The binder covers a helical face of the RNA polymerase sigma-70 region 2 domain-containing protein from Gemmatimonadota bacterium. Sigma-70 factors guide bacterial RNA polymerase to promoters. The covered surface is mixed: greasy patches and an exposed tryptophan lie among several arginines and a few acidic residues. The binder is a nanobody, a single antibody domain that reaches its target mainly through three loops, CDR1, CDR2 and CDR3. Structures and binding outcomes alike were computed, the latter from predicted interface scores, and none has been measured.

Target sequence: MARTEGRGMPQHNRALPDRTLLEWVAGGDAAALRELEQRHGTSVYALAYGIVIDPGEADAVVAETFAYVWLSAARFVETANTSVATWLGEITRSRARAVLLSREWAGGWSPLERAADFMTS

Starting nanobody: QVQLQESGGGLVQPGGSLRLSCAASGSLSFLDSAGWYRQAPGKQREPVAISLGLGRILYAEPVKGRFTISRDNAQNKVYLQMNSLKPEDTAVYYCWLLRASGDGDSWGQGTQVTVSS

Computed backbone of the complex, before any changes:
């Protein structure tokens, strides 16, 4: 039993900046990652869904986004000149677009302009 | 806005090789997708090779094993090495970039590749 449930811990975590949570993630703190997921998960899902337009694929993109955060937190902390929220958006677009391109590639290639027209209007 | 400039096209004999280069006016990151499309006269533009964000690479079936995409994000370059060229590879080749930042895609002006004896 790691410790008794910290009844005030969620409030302490909610007060910490995203960058501080990410530094803890880089040190292996899974609870810090869970807090980032709680703060940003809805917006990451909305962005992913807006690209793939499939709930299951959007769920997968969300999971993959935060898996990448886990693996890459240290690099971001060392080199960051953008906000964590902006970085999350970039990861999410990259994963979602990879899903979309791979789906269209397997079905006989259709130019991305079809997906881009849908997304940009 | 990112501008893309292709180079390296030309006339080559069947079985020959060419290396296409694409220079981007802005930064490339590991999260961006970049690649090459081609269009032969009277045909739709078709994908050739795509380096997806986060590292996955896709090749069109007719070019697998003959073409290799690579990129140098530090120098903002994307490359296409084309080996064992065939007359059916004759087309205008376009560099393509899709930024993770959400700016939409960008296209180069194209470079002609002609494979002919």
């Amino acid at each position: 039993m790691a410790r008794t449930e910290g009844r005030g811990m969620p409030q302490h975590n909610r007060a910490l900046p995203d960058r501080t949570l990410l530094e803890w993630v880089a040190g292996g703190d899974a609870a810090a990652l869970r807090e980032l997921e709680q703060r940003h998960g809805t917006s990451v899902y909305a962005l992913a869904y807006g690209i793939v337009i499939d709930p299951g694929e959007a769920d997968a993109v969300v999971a993959e986004t935060f898996a990448y955060v886990w693996l890459s937190a240290a690099r971001f902390v060392e080199t960051a000149n953008t906000s964590v929220a902006t970085w999350l958006g970039e990861i999410t677009r990259s994963r979602a677009r990879a899903v979309l391109l791979s789906r269209e590639w397997a079905g006989g290639w259709s130019p991305l302009e079809r997906a881009a027209d849908f997304m940009t209007s | 806005q990112v501008q893309l400039q292709e180079s390296g096209g030309g006339l080559v004999q069947p079985g020959g090789s060419l290396r296409l280069s694409c220079a981007a006016s802005g930064s490339l990151s590991f999260l961006d997708s970049a690649g090459w499309y081609r269009q032969a006269p009277g045909k739709q533009r078709e994908p050739v090779a795509i380096s997806l964000g986060l590292g996955r690479i896709l090749y069109a079936e007719p070019v697998k094993g003959r073409f290799t995409i690579s990129r140098d994000n530090a120098q903002n370059k994307v490359y296409l090495q084309m080996n064992s060229l065939k007359p059916e590879d004759t087309a205008v080749y376009y560099c393509w970039l899709l930024r993770a930042s959400g700016d939409g895609d960008s296209w180069g002006q194209g470079t002609q590749v002609t494979v002919s004896s």

Residues are numbered sequentially along each chain as shown. In the starting model, CDR1 residue Leu31 lay against target residues Tyr68, Glu90, Ile91 and Ser94, and its backbone hydrogen-bonded to Ser94. In CDR2, Leu52 covered Ala98 and Leu101, Leu54 covered Tyr68 and Arg95, and Ile50 and Leu58 met Trp105, as did framework residue Pro47. In CDR3, Trp96 touched Leu112, Leu98 lay along Arg97, and Ala100 sat against Glu90 while its backbone hydrogen-bonded to Arg93. This nanobody was the first reference, and each mutant was compared with the reference of the moment.

## Ser101→Val

In CDR3, the Ser101→Val mutation was strongly disfavored by the calculation, and the reference was retained. Ser101 made only slight contact with target residues Glu90 and Arg93. The model gave no reliable placement for Val101, so its new contacts are unknown. A plausible reason is polarity: valine lacks the serine hydroxyl and puts a purely greasy side chain beside two charged residues.

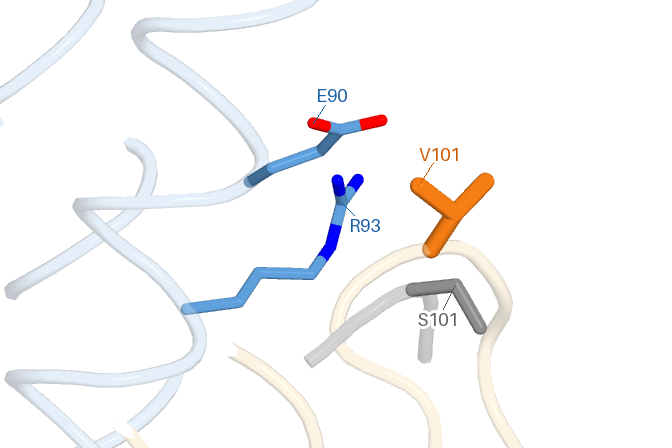
Close-up of Ser101→Val, with the old side chain in gray, the new one in orange, and target residues Glu90 and Arg93 in blue. Dashes in these pictures mark polar contacts in a single prediction; the text goes by what most predictions agree on, which may be fewer bonds.

## Ser101→Gln

The Ser101→Gln mutation, at the same CDR3 position, was predicted to impair binding, so the reference did not change. The starting point was again a small serine just brushing Glu90 and Arg93 of the target, and again the mutant's interface could not be placed with confidence. Glutamine is polar, so loss of polarity cannot be the explanation here; its greater length may have suited this site poorly.

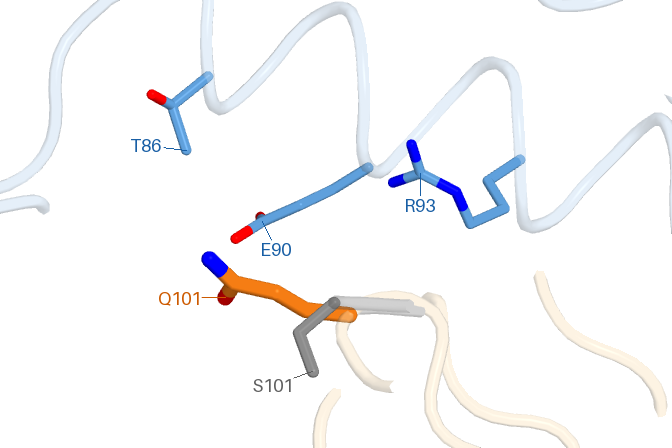
Close-up of Ser101→Gln near target residues Thr86, Glu90 and Arg93.

## Leu31→Asn/Ser101→Gly

This mutant paired a CDR1 mutation, Leu31→Asn, with a CDR3 mutation, Ser101→Gly, and was predicted to diminish binding greatly. The reference stayed in place. Leu31 had lain against Tyr68, Glu90, Ile91 and Ser94 of the target, whereas Ser101 had contributed little direct contact. Neither new residue was positioned reliably. Asparagine is more polar than leucine and probably a weaker partner for Tyr68 and Ile91, but the two mutations were made together and their shares cannot be separated.

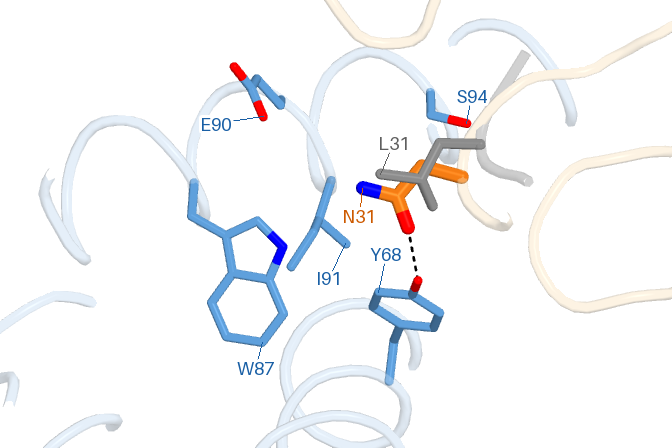
Close-up of Leu31→Asn near target residues Tyr68, Trp87, Glu90, Ile91 and Ser94.

## Leu54→Met/Ala100→Gln

Combining Leu54→Met in CDR2 with Ala100→Gln in CDR3 was predicted to leave binding essentially unchanged, and the mutant was not carried forward. Met54 kept the contacts of Leu54 with target residues Tyr68 and Arg95 and added Ile91 and Ser94. Gln100 stayed against Glu90, reached Ser94, and hydrogen-bonded to Arg93 through its side chain as well as its backbone; the backbone also bonded to Arg97. Elsewhere, the backbone hydrogen bonds from binder residues Tyr59 to Trp105 and Arg99 to Arg97 disappeared. These losses may have offset the gains.

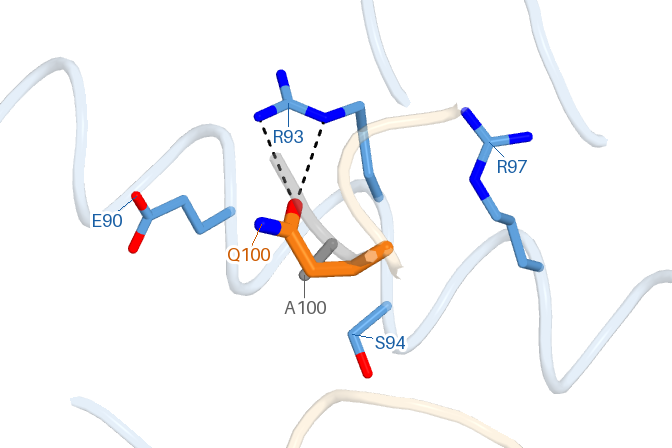
Close-up of Ala100→Gln near target residues Glu90, Arg93, Ser94 and Arg97.

## Ala100→Tyr/Asp105→Leu

The double CDR3 mutant Ala100→Tyr/Asp105→Leu was strongly disfavored by the calculation, leaving the reference as it was. Ala100 had rested on Glu90 of the target, with its backbone bonded to Arg93, while Asp105 had only grazed Leu112. No dependable contacts were modelled for either replacement. Tyrosine is far bulkier than alanine and may not have fitted the space, but this mutant alone cannot show which mutation did the harm.

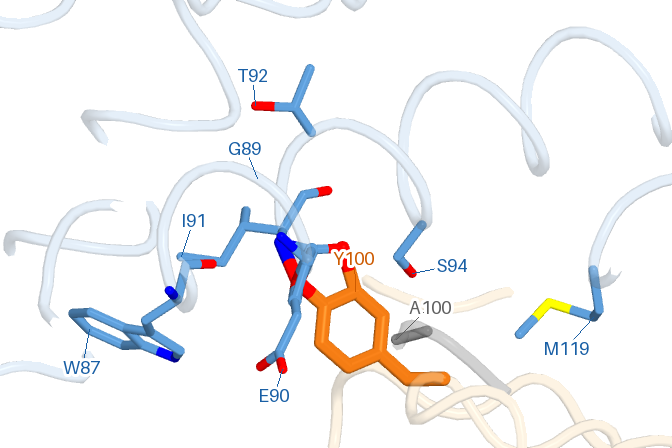
Close-up of Ala100→Tyr near target residues Trp87, Gly89, Glu90, Ile91, Thr92, Ser94 and Met119.

## Ala100→Tyr

Made alone, the CDR3 mutation Ala100→Tyr was predicted to impair binding severely, and the reference was kept. The side chain replaced was the small alanine lying on target residue Glu90, next to the backbone hydrogen bond to Arg93. The position of Tyr100 was again uncertain. The result shows that tyrosine here was enough for a large predicted loss without any change at Asp105. Its bulk remains the likeliest reason, since the smaller, more flexible glutamine had been tolerated alongside Leu54→Met.

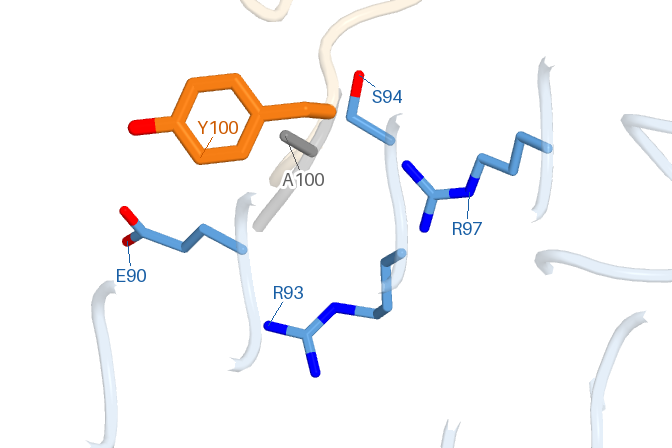
Close-up of Ala100→Tyr near target residues Glu90, Arg93, Ser94 and Arg97.

## Leu54→Arg/Arg56→Thr

Two CDR2 mutations, Leu54→Arg and Arg56→Thr, together were predicted to diminish binding greatly; the reference remained. Leu54 had covered target residues Tyr68 and Arg95, and Arg56 had made marginal contact with Ser102. The mutant's own contacts could not be modelled with confidence. Placing a positive charge at position 54, close to Arg95, would be expected to cause repulsion, though the contribution of Arg56→Thr was not isolated.

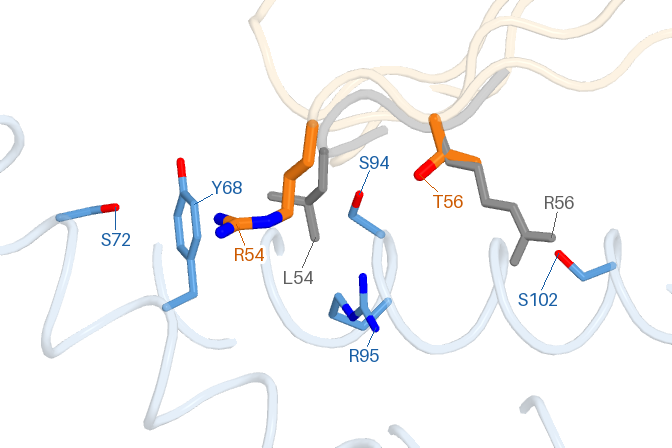
Close-up of Leu54→Arg/Arg56→Thr, laid onto the pose of the earlier design, near target residues Tyr68, Ser72, Ser94, Arg95 and Ser102.

## Ala100→Val/Ser101→Ala

The neighboring CDR3 mutations Ala100→Val and Ser101→Ala were together strongly disfavored by the calculation, and the reference carried on unchanged. They replaced the alanine seated on target residue Glu90 and the serine near Glu90 and Arg93. Neither replacement had a trustworthy pose. Both changes make this charged surroundings less well matched, one by adding greasy bulk and the other by removing a hydroxyl, but the pair does not reveal which mattered more.

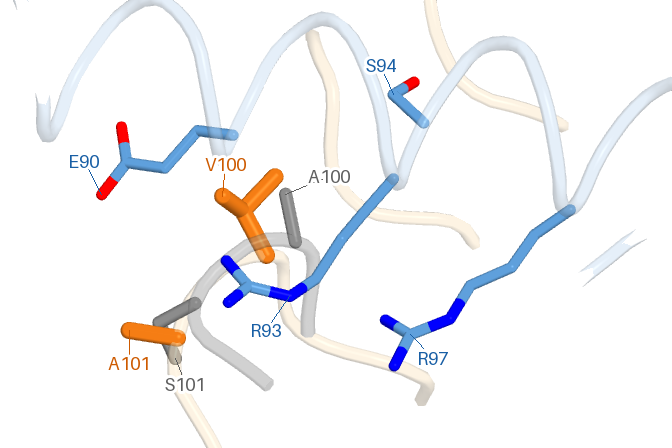
Close-up of Ala100→Val/Ser101→Ala, laid onto the pose of the earlier design, near target residues Glu90, Arg93, Ser94 and Arg97.

## Leu58→Pro/Tyr59→Trp

Late in CDR2, the paired mutations Leu58→Pro and Tyr59→Trp were predicted to impair binding severely, so the reference stood. Both original residues engaged Trp105 of the target: Leu58 through its side chain and Tyr59 through a backbone hydrogen bond. No reliable contacts emerged for the new pair. Proline restricts the backbone and offers a smaller greasy surface than leucine, which may have disturbed this contact, but the effect of the tryptophan cannot be told apart.

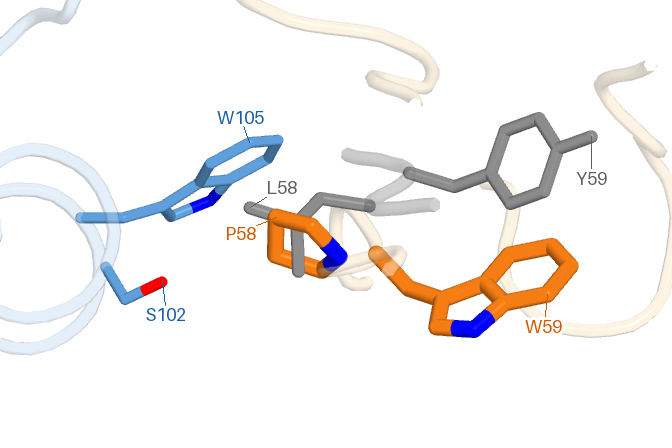
Close-up of Leu58→Pro/Tyr59→Trp near target residues Ser102 and Trp105.

## Phe30→Asp/Tyr59→Leu

The mutant joining Phe30→Asp in CDR1 to Tyr59→Leu in CDR2 was predicted to boost binding greatly and became the new reference. Phe30 had made only minor contact with Tyr68 of the target; Asp30 formed a salt bridge with Arg75. Leu59 kept the backbone hydrogen bond to Trp105. Elsewhere, Leu52 gained a backbone hydrogen bond to Arg95, and Arg56 paired with Glu64, though it also came near the like-charged Arg95. Leu31 no longer touched Glu90, and the Arg99 backbone bond to Arg97 was lost. The new pairing of opposite charges at position 30 is a reasonable explanation, but the two mutations were never tested apart.

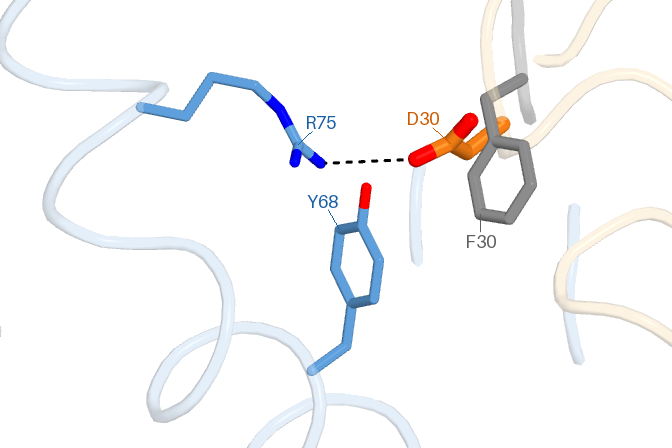
Close-up of Phe30→Asp near target residues Tyr68 and Arg75.

## Leu31→Met

Against this new reference, the CDR1 mutation Leu31→Met was strongly disfavored by the calculation and was not kept. Met31 still lay on target residues Tyr68 and Ile91 and kept the backbone hydrogen bond to Ser94, but it exchanged side-chain contact with Ser94 for contact with Trp87. The whole pose shifted as well, losing the Leu52 backbone bond to Arg95, the Arg56 salt bridge with Glu64 and the contact of Leu58 with Ser102. The longer, more flexible methionine may have fitted less neatly than leucine.

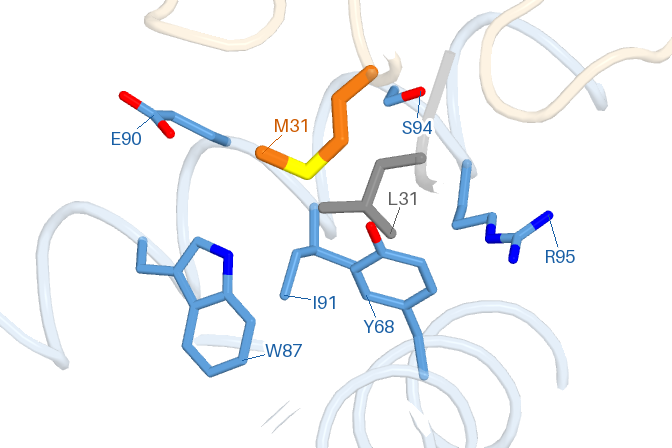
Close-up of Leu31→Met near target residues Tyr68, Trp87, Glu90, Ile91, Ser94 and Arg95.

## Ser33→His

Also in CDR1, the Ser33→His mutation was favored by the calculation, and this mutant took over as the reference. Ser33 had barely met Leu101 of the target. The His33 side chain hydrogen-bonded to the backbone of Ser94 and covered Ser94, Ala98 and Leu101. The Arg95 backbone bond passed from Leu52 to Gly53; Arg56 lost its salt bridge with Glu64 but also moved away from Arg95. Histidine's larger, partly polar ring probably helped by offering both surface contact and a hydrogen bond.

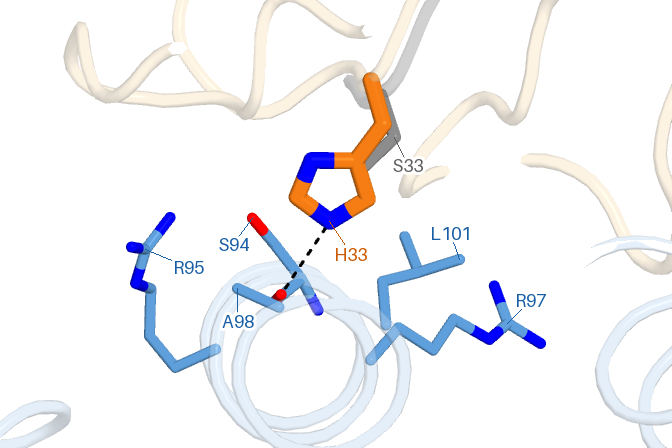
Close-up of Ser33→His near target residues Ser94, Arg95, Arg97, Ala98 and Leu101.

## Leu98→Phe/Ala100→Phe

Two phenylalanines in CDR3, from Leu98→Phe and Ala100→Phe, were together predicted to diminish binding greatly, and the His33 mutant remained the reference. Leu98 had touched target residues Arg97 and Met119; Phe98 kept only Arg97. Phe100 still lay on Glu90, but the backbone hydrogen bond to Arg93 was gone. A new salt bridge from Asp105 to Arg97 did not compensate. Added bulk at position 100 may again have been unwelcome, although the role of Phe98 is unresolved.

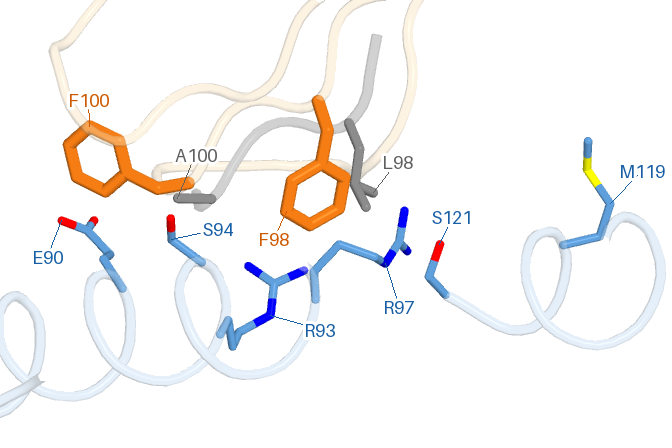
Close-up of Leu98→Phe/Ala100→Phe near target residues Glu90, Arg93, Ser94, Arg97, Met119 and Ser121.

## Leu31→Arg/Arg56→Gly

The mutant carrying Leu31→Arg in CDR1 and Arg56→Gly in CDR2 was predicted to impair binding, and the reference was unaltered. Arg31 gained a salt bridge with Glu90 of the target and contact with Trp87, and kept its backbone bond to Ser94, but lost Tyr68 and the side-chain contact with Ser94. Gly56 could not replace the hydrogen bond from Arg56 to Ser102. Several contacts appeared elsewhere, including one from Asp30 to Tyr68. Lost greasy contact at position 31 may have outweighed the added charge pairing, but the mutations were not separated.

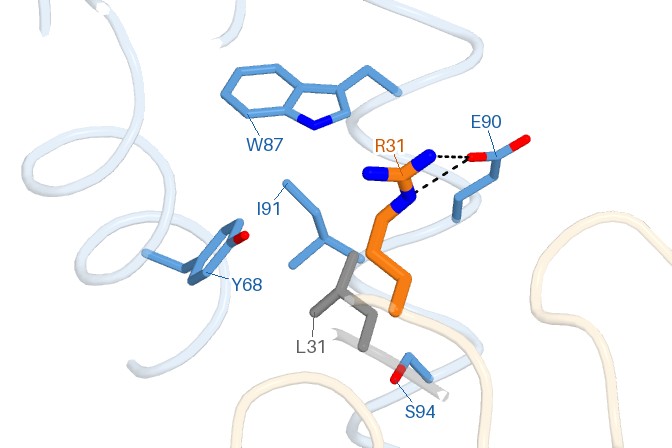
Close-up of Leu31→Arg near target residues Tyr68, Trp87, Glu90, Ile91 and Ser94.

## Leu54→Arg

On its own, the CDR2 mutation Leu54→Arg was disfavored by the calculation, leaving the reference in force. Arg54 still lay against Tyr68 and Arg95 of the target, but now brought its positive charge close to that of Arg95. Asp30 gained contact and a hydrogen bond with Tyr68, while His33 lost its side-chain contact with Ser94. Repulsion between the two arginines is the simplest explanation.

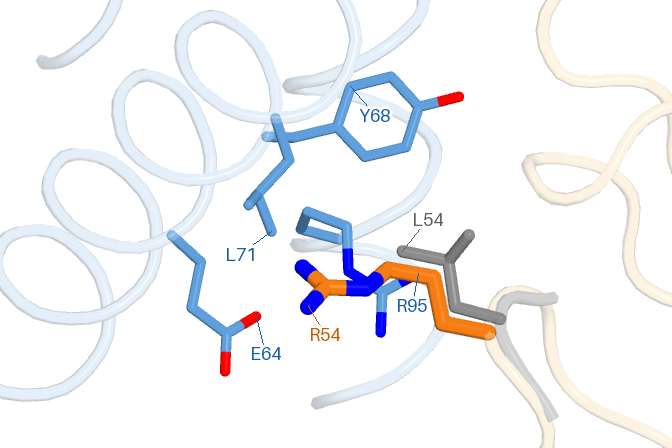
Close-up of Leu54→Arg near target residues Glu64, Tyr68, Leu71 and Arg95.

## Leu98→Ile

In CDR3, the Leu98→Ile mutation was predicted to be neutral for binding, and the reference was not replaced. Ile98 remained on target residue Arg97 but no longer touched Met119. The two side chains are equally greasy and similar in size, which may be why the swap was tolerated. Contact with Met119 therefore did not appear essential to the prediction.

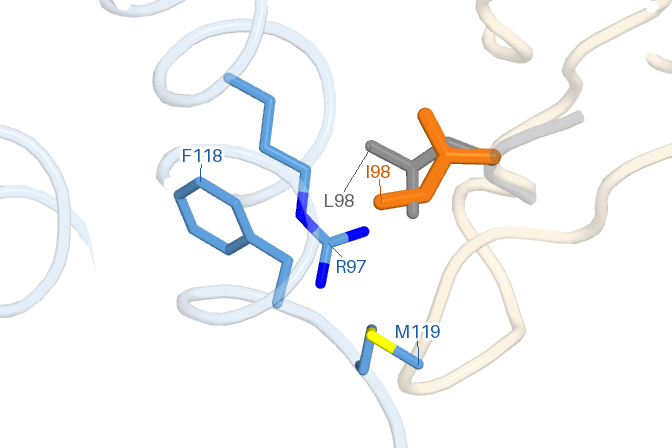
Close-up of Leu98→Ile near target residues Arg97, Phe118 and Met119.

## Leu54→Arg/Leu58→Thr

The CDR2 pair Leu54→Arg/Leu58→Thr was predicted to impair binding severely and was set aside. Arg54 kept Tyr68 of the target but lost Arg95, and now sat near the like-charged Arg75. Thr58 held on to Trp105 but not Leu101. The pose moved, and the Gly53 backbone bond to Arg95 was lost. Charge repulsion and a smaller, more polar residue at position 58 may both have contributed; their shares are unknown.

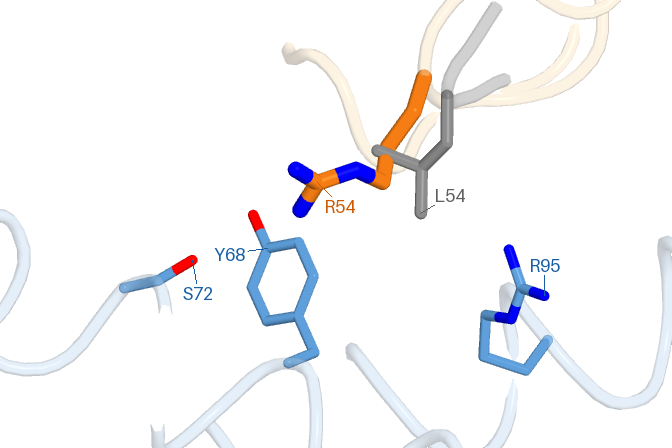
Close-up of Leu54→Arg near target residues Tyr68, Ser72 and Arg95.

## Gly104→Ile

The CDR3 mutation Gly104→Ile was predicted to make no real difference to binding, and the reference was kept. Neither Gly104 nor Ile104 held a lasting contact with the target. Backbone hydrogen bonds from Arg99 and Gly102 to Arg97 appeared in the mutant, yet no predicted benefit followed, and the contacts do not explain why.

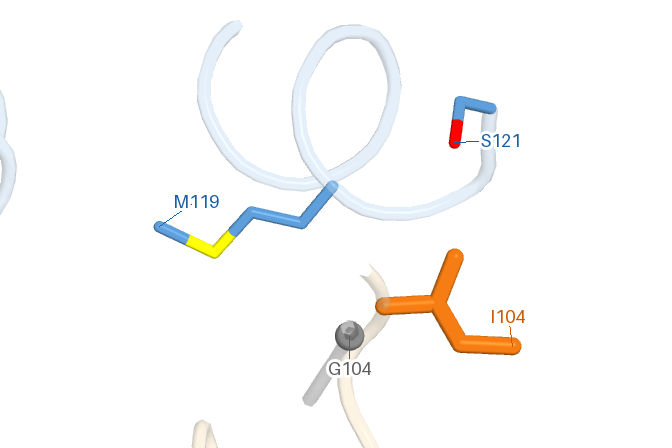
Close-up of Gly104→Ile near target residues Met119 and Ser121.

## Leu58→Val/Leu98→Val

Shortening two leucines, by Leu58→Val in CDR2 and Leu98→Val in CDR3, was strongly disfavored by the calculation, and the reference held. Val58 stayed on Trp105 of the target but lost Leu101; Val98 stayed on Arg97 but lost Met119. His33 also lost its side-chain contact with Ser94. Reduced greasy coverage is a likely cause. Because Leu98→Ile had lost Met119 without penalty, position 58 is a suspect, but it was not tested alone.

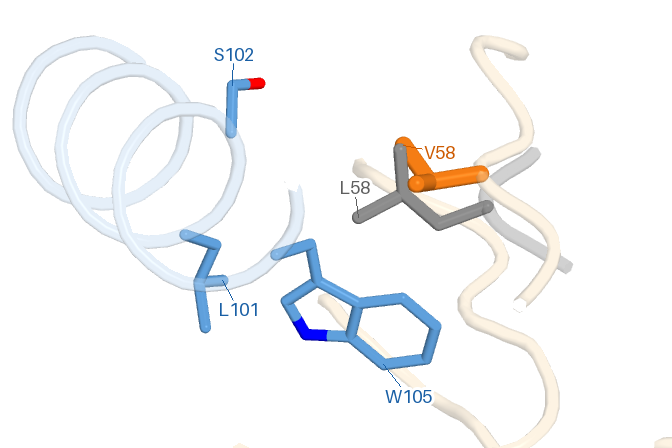
Close-up of Leu58→Val near target residues Leu101, Ser102 and Trp105.

## Final design and what the target favors

The best design was the Ser33→His mutant, which differs from the starting nanobody by Phe30→Asp, Ser33→His and Tyr59→Leu. Its overall predicted gain over the start was large.

Final design: QVQLQESGGGLVQPGGSLRLSCAASGSLSDLDHAGWYRQAPGKQREPVAISLGLGRILLAEPVKGRFTISRDNAQNKVYLQMNSLKPEDTAVYYCWLLRASGDGDSWGQGTQVTVSS

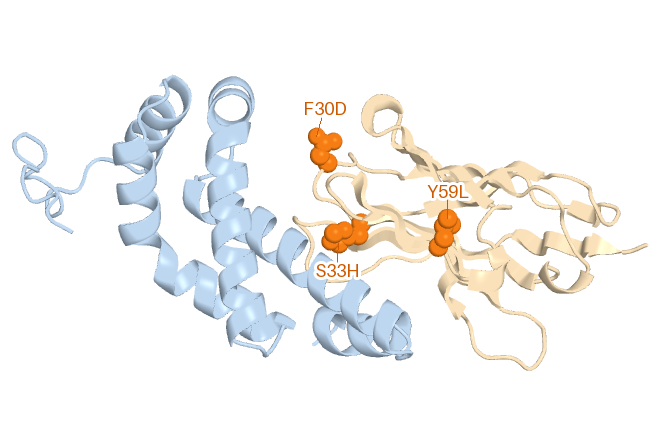
The whole final complex, with the target in pale blue, the binder in pale orange, and the side chains that differ from the start shown as orange spheres.

The predictions favor a greasy CDR1 and CDR2 surface, edged with well-placed polar groups. At position 31, leucine suits Tyr68, Ile91 and Ser94 of the target; methionine alone was much worse, and asparagine and arginine fared poorly in combinations. Position 33 favors histidine, which can both cover the helix and hydrogen-bond to it. An acid at position 30 can pair with Arg75, although its benefit was seen only together with leucine at 59.

Position 54 needs an uncharged, greasy side chain. Leucine served well, methionine was tolerated alongside Ala100→Gln, and arginine should be avoided near Arg95 and Arg75. Leucine at 58 seems valuable for covering Leu101 and Trp105: proline, threonine and valine all appeared in much weaker mutants, though never alone.

In CDR3, position 98 accepts leucine or isoleucine against Arg97. Position 100 favors alanine, with glutamine tolerated in one pair; tyrosine was clearly unfavorable, and phenylalanine and valine appeared only in poor combinations. Serine is the safest choice at 101, where valine and glutamine each weakened the prediction. Overall, the predictions advise against extra positive charge near the target's arginines and against bulky aromatics at position 100.